# Side-chain swaps in a minibinder against a SnoaL-like domain-containing protein

The target was a SnoaL-like domain-containing protein.

Target sequence: MNHSFLSGIDLLLAYEEIRMVKSRYCRLIDTKQWEALKDVFAPDAVADFSTEGNPIPVLEGRDTIVKVFEDLVDPAVTVHQVHSADIELISPIEARVLSPMEDYVTFPEGSEHKSFHGYGYYHETFVQLDGRWYIKHTRLERLRLDIL

Starting minibinder: GPLVTEEERQEVIRAGEEVLRRMRQILDESGARLPPETVDRLELEALQLAFVLTYFRKNPDITVEEAADARAKLAELRRLIADVEAAS

The two are predicted to dock like this:
Amino acid sequence: MNHSFLSGIDLLLAYEEIRMVKSRYCRLIDTKQWEALKDVFAPDAVADFSTEGNPIPVLEGRDTIVKVFEDLVDPAVTVHQVHSADIELISPIEARVLSPMEDYVTFPEGSEHKSFHGYGYYHETFVQLDGRWYIKHTRLERLRLDIL
Amino acid sequence: GPLVTEEERQEVIRAGEEVLRRMRQILDESGARLPPETVDRLELEALQLAFVLTYFRKNPDITVEEAADARAKLAELRRLIADVEAAS
């Protein structure tokens, strides 16, 4: 893949804008700003948080993604962090992004859900629409899950 | 895809709640005497099932495929429970 569709400062600005979108994703989830979180995703975005044998479906459409995120984690205190992303531009308006990540999800005492600390990678595609970058596809690969 | 009825959705929820309760009971009552890998498996499965139940409870538009996948998982978990209980 040609990594030089953009050059000089424009390439660096694209990388930084993409990283800022993912940072906003983490902050908006953790601060439960669900309506604002919709703007991180392309309208037709797809989220895949399934694991082998897990019946949670692949989620299609940004409204569905955010509704399900809210349903699952609004009762919890969460901290999502991503680390330096590996970014490959596929075209001036499309990028593959690989982000190391970890999350802490703490549910209230007596909750049906146990709290956990997870580690893995987000495998993502970003697209630029009307001059702004959005998550188009996100898949979480979990390498470790410590149930607390 | 085609949706299940409300009664079918509730049946899956009730079945999932029973399986979750049984796994948690095993962990609470027998966890210290179980092999560590069995405890780890039961803990992971219980965590995942709790998320699936929240999805089913909060989403009235459950598809036939989603319900079938959940039922298949519940059958798998019932076999795990039976294996654990027989080995006790």

Every structure and change in binding described here was predicted by computation, and none was measured.

## Glu43 to Lys, Gln48 to Val, Asp69 to Ala

The first binder mutant had lysine in place of Glu43, valine in place of Gln48 and alanine in place of Asp69. Predicted binding was far weaker than for the starting design, which remained the template, the best design so far. On helix 2, Glu43 had formed a salt bridge with target Lys114, and Gln48 had grazed target Asn54; Asp69, on helix 3, had no steady partner. The mutant could not be placed reliably, so its contacts were unknown.

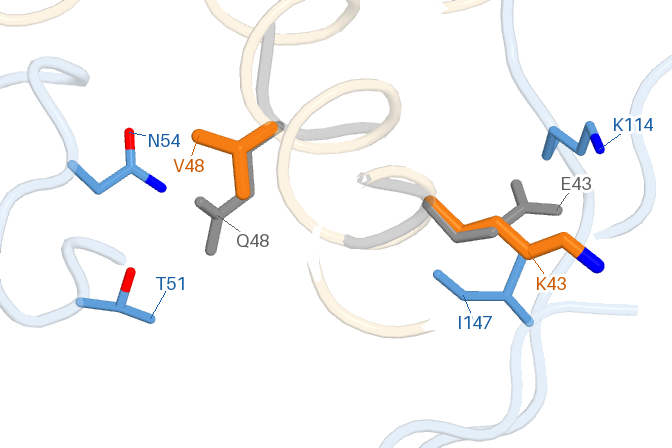
Lys43 and Val48 overlaid on the template's pose near target Lys114 and Asn54, with old side chains gray, new ones orange and target residues blue. Only one of the repeated predictions is pictured each time, with dashes for its possible hydrogen bonds; a bond that most other predictions lack is treated as absent in the text.

## Arg24 to Gln, Leu53 to Phe, Arg57 to Lys

Glutamine in place of Arg24, phenylalanine in place of Leu53 and lysine in place of Arg57 greatly reduced predicted binding. All three had met target Glu112: Arg24 from helix 1 by a hydrogen bond to its backbone, and Leu53 and Arg57 from helix 2 by a light touch and a salt bridge, respectively. No dependable complex emerged, perhaps because this whole cluster was disturbed at once.

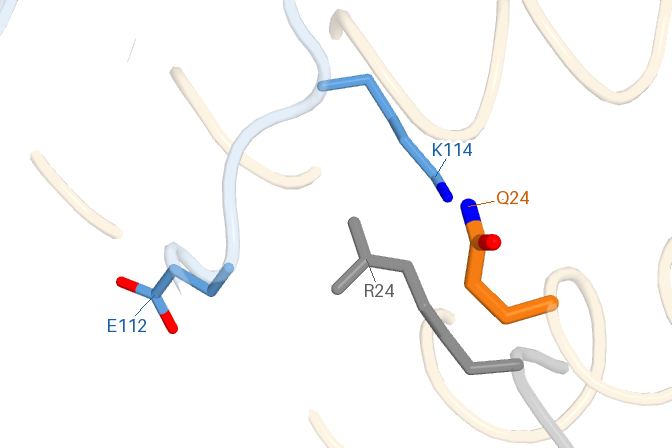
Glutamine in place of Arg24, near target Glu112 and Lys114.

## Glu18 to Val, Leu47 to Trp

With valine in place of Glu18 and tryptophan in place of Leu47, the mutant scored far below the template. Glu18, on helix 1, had made no lasting contact, whereas Leu47, on helix 2, had nestled against target Lys114, Phe116, Leu145 and Ile147. The new arrangement was uncertain, and neither swap could be blamed alone.

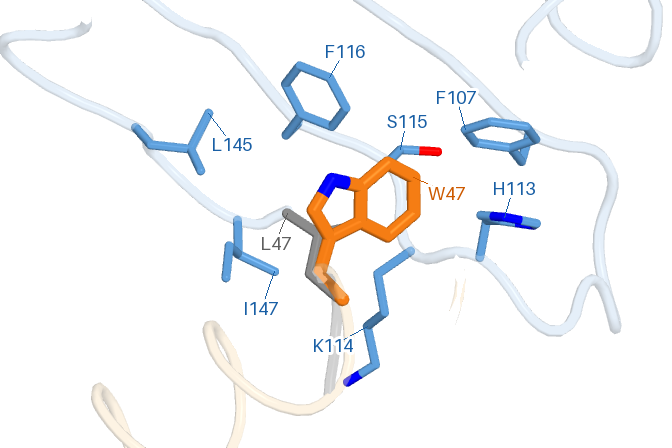
Tryptophan in place of Leu47, overlaid near target Phe116, Leu145 and Ile147.

## Glu43 to Lys, Lys73 to His

Predicted binding was much weaker with lysine in place of Glu43 and histidine in place of Lys73. The swaps removed the acid paired with target Lys114 and shortened a helix 3 side chain that had rested on target Pro55. Either might have mattered, but the model offered no trustworthy placement.

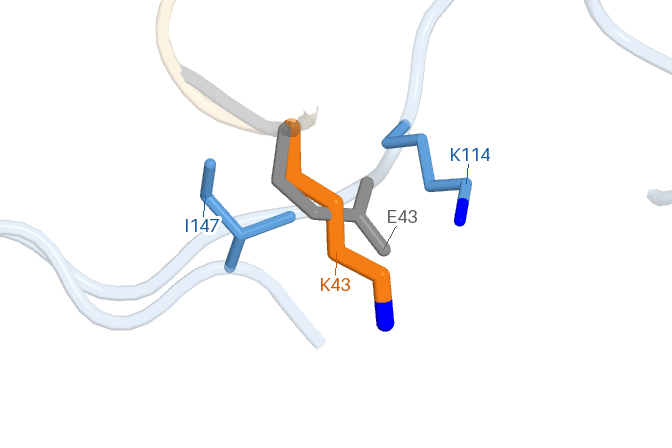
Lysine in place of Glu43, overlaid near target Lys114 and Ile147.

## Glu43 to Lys, Leu47 to Trp

Combining lysine in place of Glu43 with tryptophan in place of Leu47 sharply reduced predicted binding. The original residues, a helical turn apart, had both contacted target Lys114. Changing charge and bulk together may have unsettled that patch, though there was no reliable structure to confirm it.

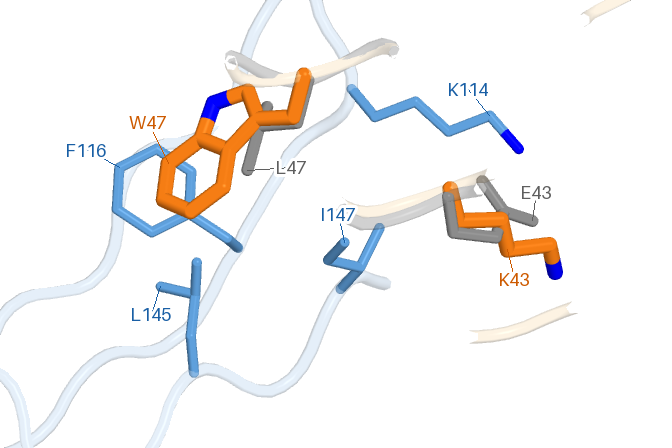
The swaps to Trp47 and Lys43, overlaid near target Lys114, Phe116 and Ile147.

## Arg24 to Pro, Glu43 to Asp, Glu66 to Pro

Proline in place of Arg24, aspartate in place of Glu43 and proline in place of Glu66 improved predicted binding, and this mutant became the template. The shorter Asp43 kept the salt bridge to target Lys114 while lying against that residue and target Ile147. Pro66, on helix 3, still met target Pro57, and Pro24 gave up the hydrogen bond to target Glu112.

Elsewhere, binder Leu44, Tyr55 and Asp69 gained contacts with target Ile147, Ile56 and Pro55, respectively, although Leu47 lost target Leu145. A closer overall fit may have explained the gain, which could not be assigned to one swap.

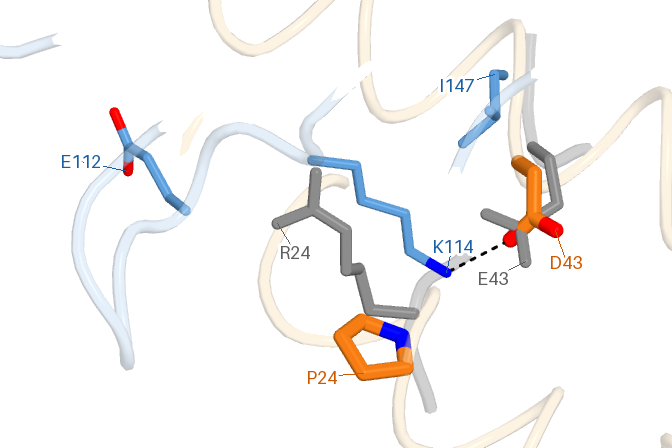
The swaps to Asp43 and Pro24, with target Glu112, Lys114 and Ile147.

## Leu47 to Trp, Ala70 to Val

A mutant with tryptophan in place of Leu47 and valine in place of Ala70 scored above the template and replaced it. Trp47 kept target Phe116 and Ile147 and exchanged target Lys114 for Leu145, a nonpolar surface suited to a broad ring. On helix 3, Val70 pressed against target Pro55, which alanine had only brushed. Tryptophan had appeared in two much poorer mutants, so its effect probably depended on the accompanying residues.

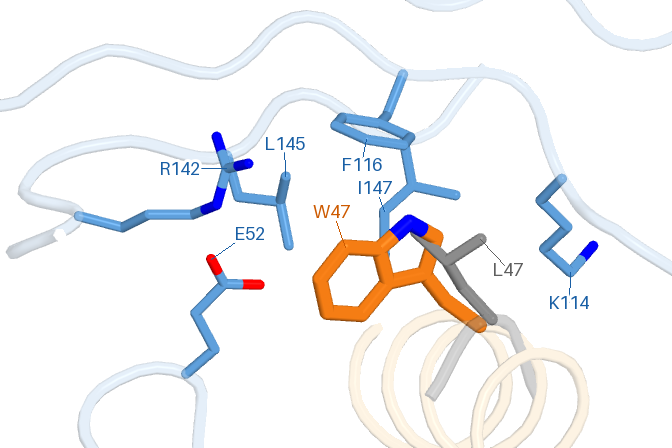
Tryptophan in place of Leu47, beside target Phe116, Leu145 and Ile147.

## Asp43 to Leu, Ala50 to Arg

Leucine in place of Asp43 and arginine in place of Ala50 weakened predicted binding. Leu43 lost the salt bridge and scarcely reached target Ile147. Ala50, on helix 2, had fitted against target Glu112 and His113; arginine hydrogen-bonded to the backbone of that glutamate but brought positive charge close to target Lys114, a likely cost. Binder Leu20 also lost target Glu112, and Gln48 lost a hydrogen bond to the backbone of target Glu52.

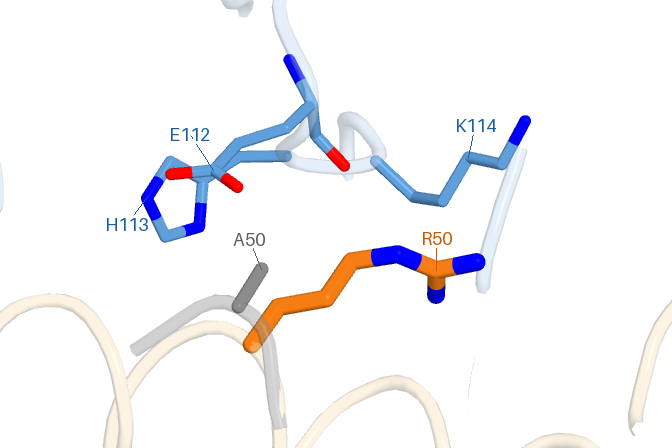
Arginine in place of Ala50, with target Glu112, His113 and Lys114.

## Asp43 to Glu, Pro66 to Ala

Predicted binding fell steeply with glutamate in place of Asp43 and alanine in place of Pro66. Despite its unchanged charge, Glu43 made no salt bridge to target Lys114 and only skimmed target Ile147. Binder position 66 touched the target lightly before and after. Proline's rigidity may have helped shape helix 3, but the contacts did not fully explain so large a drop.

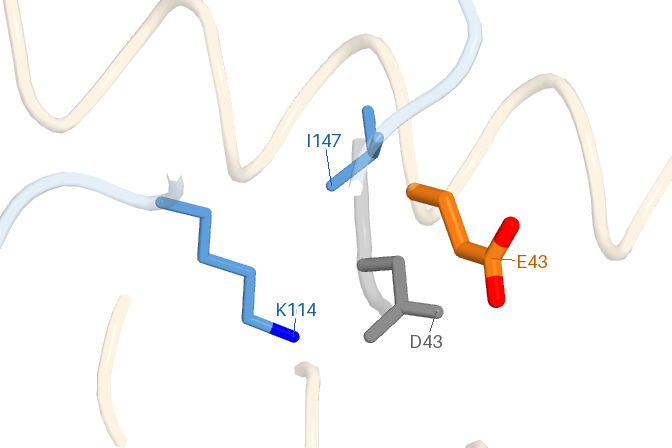
Glutamate in place of Asp43, near target Lys114 and Ile147.

## Leu44 to Trp, Tyr55 to Leu

The mutant carrying tryptophan in place of Leu44 and leucine in place of Tyr55, both on helix 2, scored below the template. Position 44 moved from target Ile147 to Leu145. Leu55 kept tyrosine's partners, target Ile56, Pro57 and Val68, though perhaps covering them less fully. Hydrogen bonds from binder Gln48 and Ala50 to target Glu52 and His113 disappeared, suggesting that the helix had shifted.

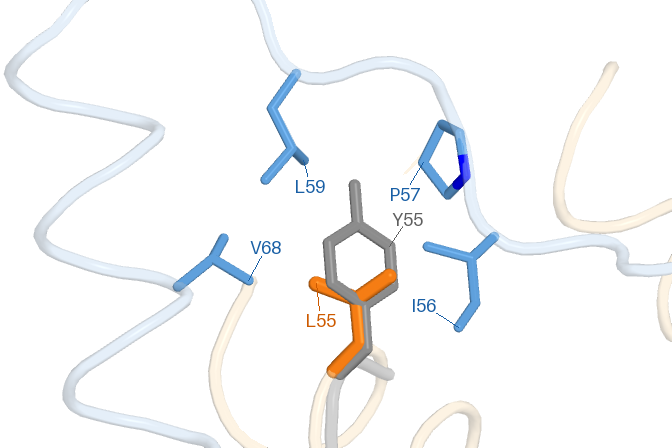
Leucine in place of Tyr55, with target Ile56, Pro57 and Val68.

## Arg41 to Glu, Phe51 to Lys, Ala72 to Ser

Glutamate in place of Arg41, lysine in place of Phe51 and serine in place of Ala72 left predicted binding far weaker, with no credible complex. Arg41 on helix 2 and Ala72 on helix 3 had lacked steady target contacts. Phe51, on helix 2, had sat among target Leu72, Phe107, His113 and Phe116, so a charge in that largely nonpolar pocket was the likeliest cause.

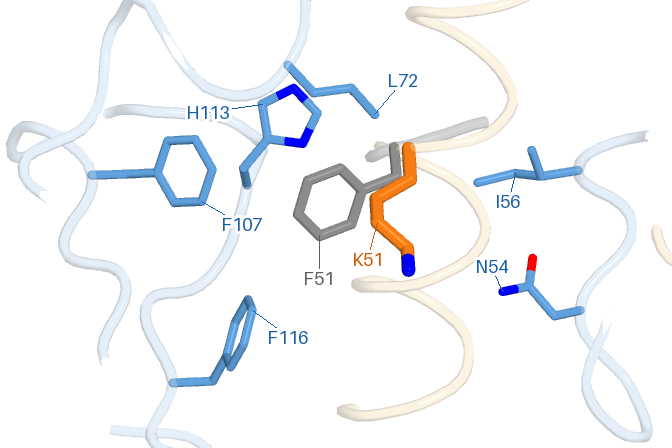
Lysine in place of Phe51, with target Leu72, Phe107, His113 and Phe116.

## Asp43 to Val, Val52 to Leu

With valine in place of Asp43 and leucine in place of Val52, predicted binding was greatly reduced. Val43 could not form a salt bridge with target Lys114. Val52, on helix 2, had lain against target Asn54 and Pro55, where a longer side chain might have been crowded, but the mutant's position remained unresolved.

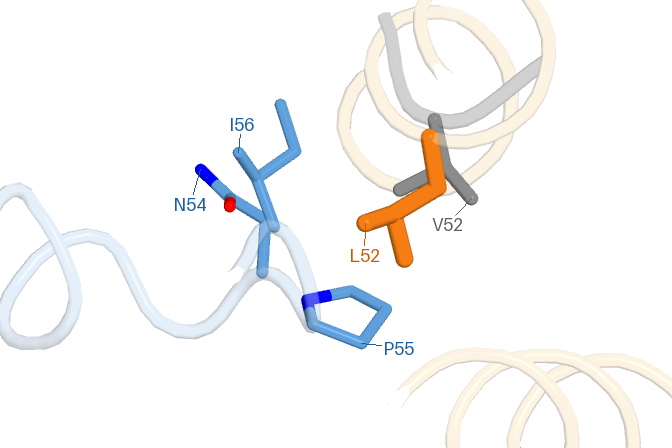
Leucine in place of Val52, overlaid near target Asn54, Pro55 and Ile56.

## Val52 to Met, Arg57 to Tyr

Methionine in place of Val52 and tyrosine in place of Arg57 gave a mutant that scored far below the template. One swap again lengthened the side chain facing target Asn54 and Pro55, and the other removed the charge paired with target Glu112. Both were plausible costs, though no convincing bound structure was obtained.

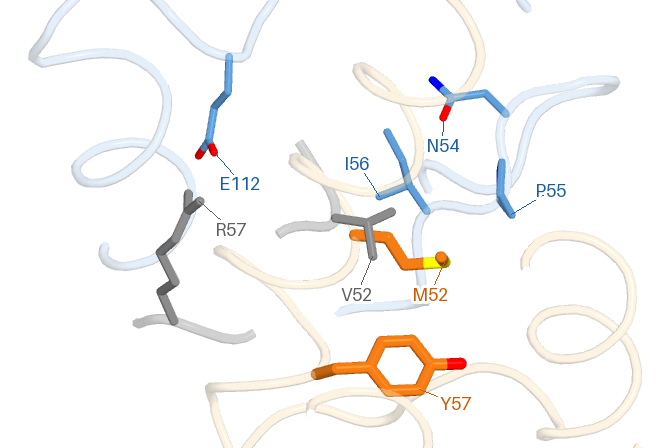
The swaps to Met52 and Tyr57, with target Asn54, Pro55 and Glu112.

## Asp43 to Lys, Phe51 to Asn

Predicted binding was much reduced by lysine in place of Asp43 and asparagine in place of Phe51, and the binder's placement was uncertain. The acid facing target Lys114 was gone, as was the ring beside target Phe107 and Phe116. A small polar amide was probably a poor match for those aromatic neighbors.

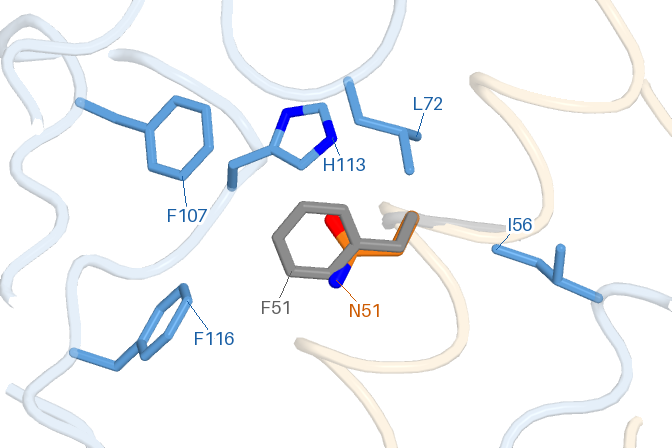
Asparagine in place of Phe51, overlaid near target Leu72, Phe107 and Phe116.

## Leu44 to Phe, Tyr55 to Gln

Phenylalanine in place of Leu44 and glutamine in place of Tyr55 made predicted binding far weaker. Leu44 had leaned on target Ile147, and Tyr55 had covered target Ile56, Pro57 and Val68. The new contacts could not be established, but polar glutamine may have suited the latter patch poorly.

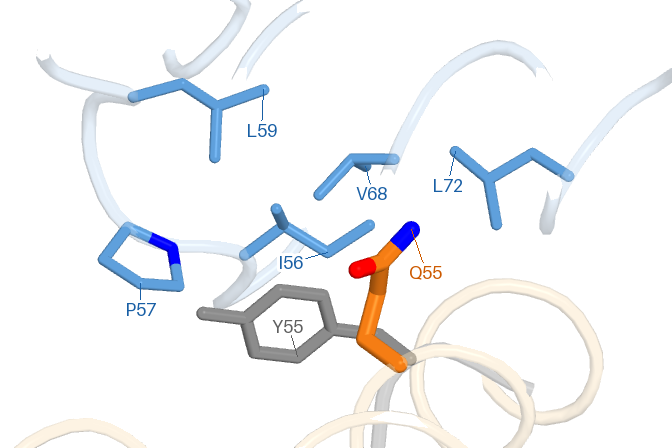
Glutamine in place of Tyr55, overlaid near target Ile56, Pro57 and Val68.

## Leu44 to Lys, Lys58 to Gly

With lysine in place of Leu44 and glycine in place of Lys58, the mutant scored below the template. Lys44 traded packing against target Ile147 for a salt bridge to target Glu52. At the end of helix 2, Gly58 kept the backbone hydrogen bond to target Lys67 but had no side chain to lay on target Asp71. Binder Val52 and Thr54 gained contacts, while Gln48 and Ala50 lost their hydrogen bonds. The gains apparently did not cover the losses.

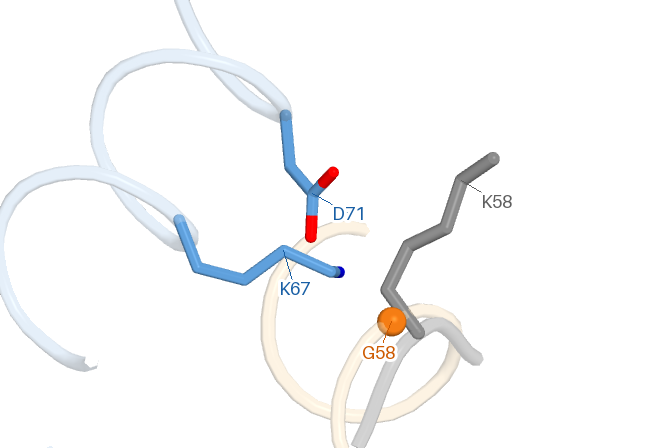
Glycine in place of Lys58, with target Lys67 and Asp71.

## Asp43 to Lys, Leu44 to Tyr

Predicted binding was stronger with lysine in place of Asp43 and tyrosine in place of Leu44, and both swaps entered the template. Where leucine had met target Ile147, Tyr44 rested on target Leu145 and hydrogen-bonded to the backbone of target Glu52. Binder Lys73 also regained target Pro55. Lys43 lost the salt bridge and hardly reached target Ile147. Tyrosine's pairing of ring and hydroxyl may have outweighed that loss, although neither swap was tested alone.

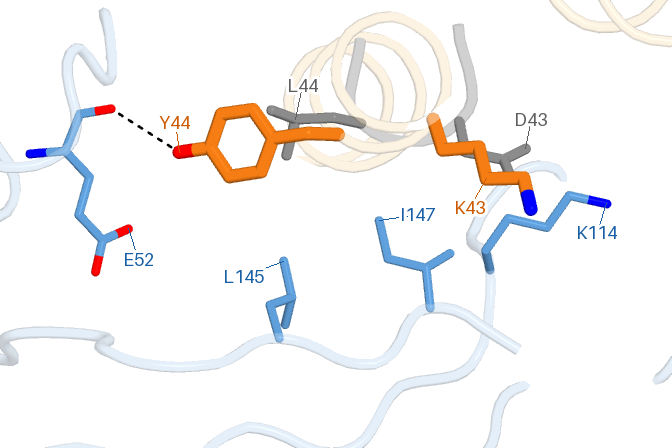
The swaps to Tyr44 and Lys43, with target Glu52, Lys114, Leu145 and Ile147.

## Lys43 to Tyr, Trp47 to Val, Phe51 to Tyr

A mutant with tyrosine in place of Lys43, valine in place of Trp47 and tyrosine in place of Phe51 scored far below the template and had no well-defined placement. Lys43 had made little contact. Valine was probably too small to span target Phe116, Leu145 and Ile147, and the added hydroxyl at binder position 51 may have lacked room or a partner.

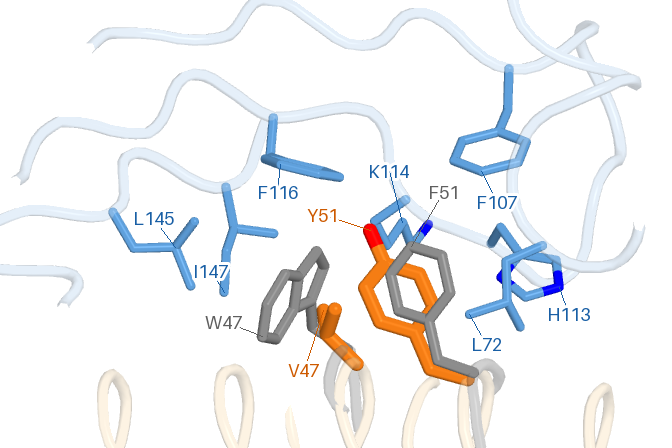
The swaps to Tyr51 and Val47, overlaid near target Leu72, Phe107, Phe116 and Leu145.

## The resulting design and the target's preferences

The best design overall carried Pro24, Lys43, Tyr44, Trp47, Pro66 and Val70. Its predicted binding was far stronger than that of the starting design, and its interface was modelled with confidence.

Its sequence: GPLVTEEERQEVIRAGEEVLRRMPQILDESGARLPPETVDRLKYEAWQLAFVLTYFRKNPDITVEPAADVRAKLAELRRLIADVEAAS

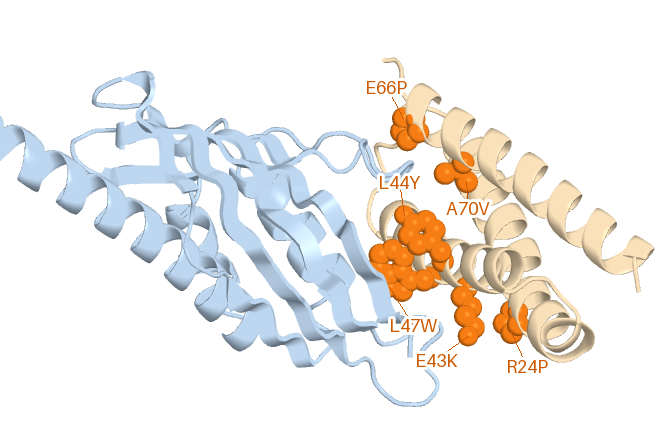
The whole complex, with the target pale blue, the binder pale orange and side chains changed from the start as orange spheres.

The predictions favored an aromatic face on binder helix 2: Trp47 over target Phe116, Leu145 and Ile147, Phe51 in the pocket by target Leu72 and Phe107, and Tyr55 on target Ile56, Pro57 and Val68. Polar links accompanied it, from Tyr44 and Gln48 to the backbone of target Glu52, from Thr54 to target His113, from Arg57 to target Glu112, and from the Lys58 backbone and Asn59 to target Lys67. On helix 3, Pro66, Asp69, Val70 and Lys73 covered target Pro55 and Pro57.

They also favored keeping binder Ala50 and Val52 small, while an acid at position 43 was dispensable alongside Tyr44. Since swaps always came in groups, the changes to avoid remained inferences: polar or charged residues at 51, loss of the ring at 55, longer side chains at 52, a positive charge at 50, and replacement of Arg57.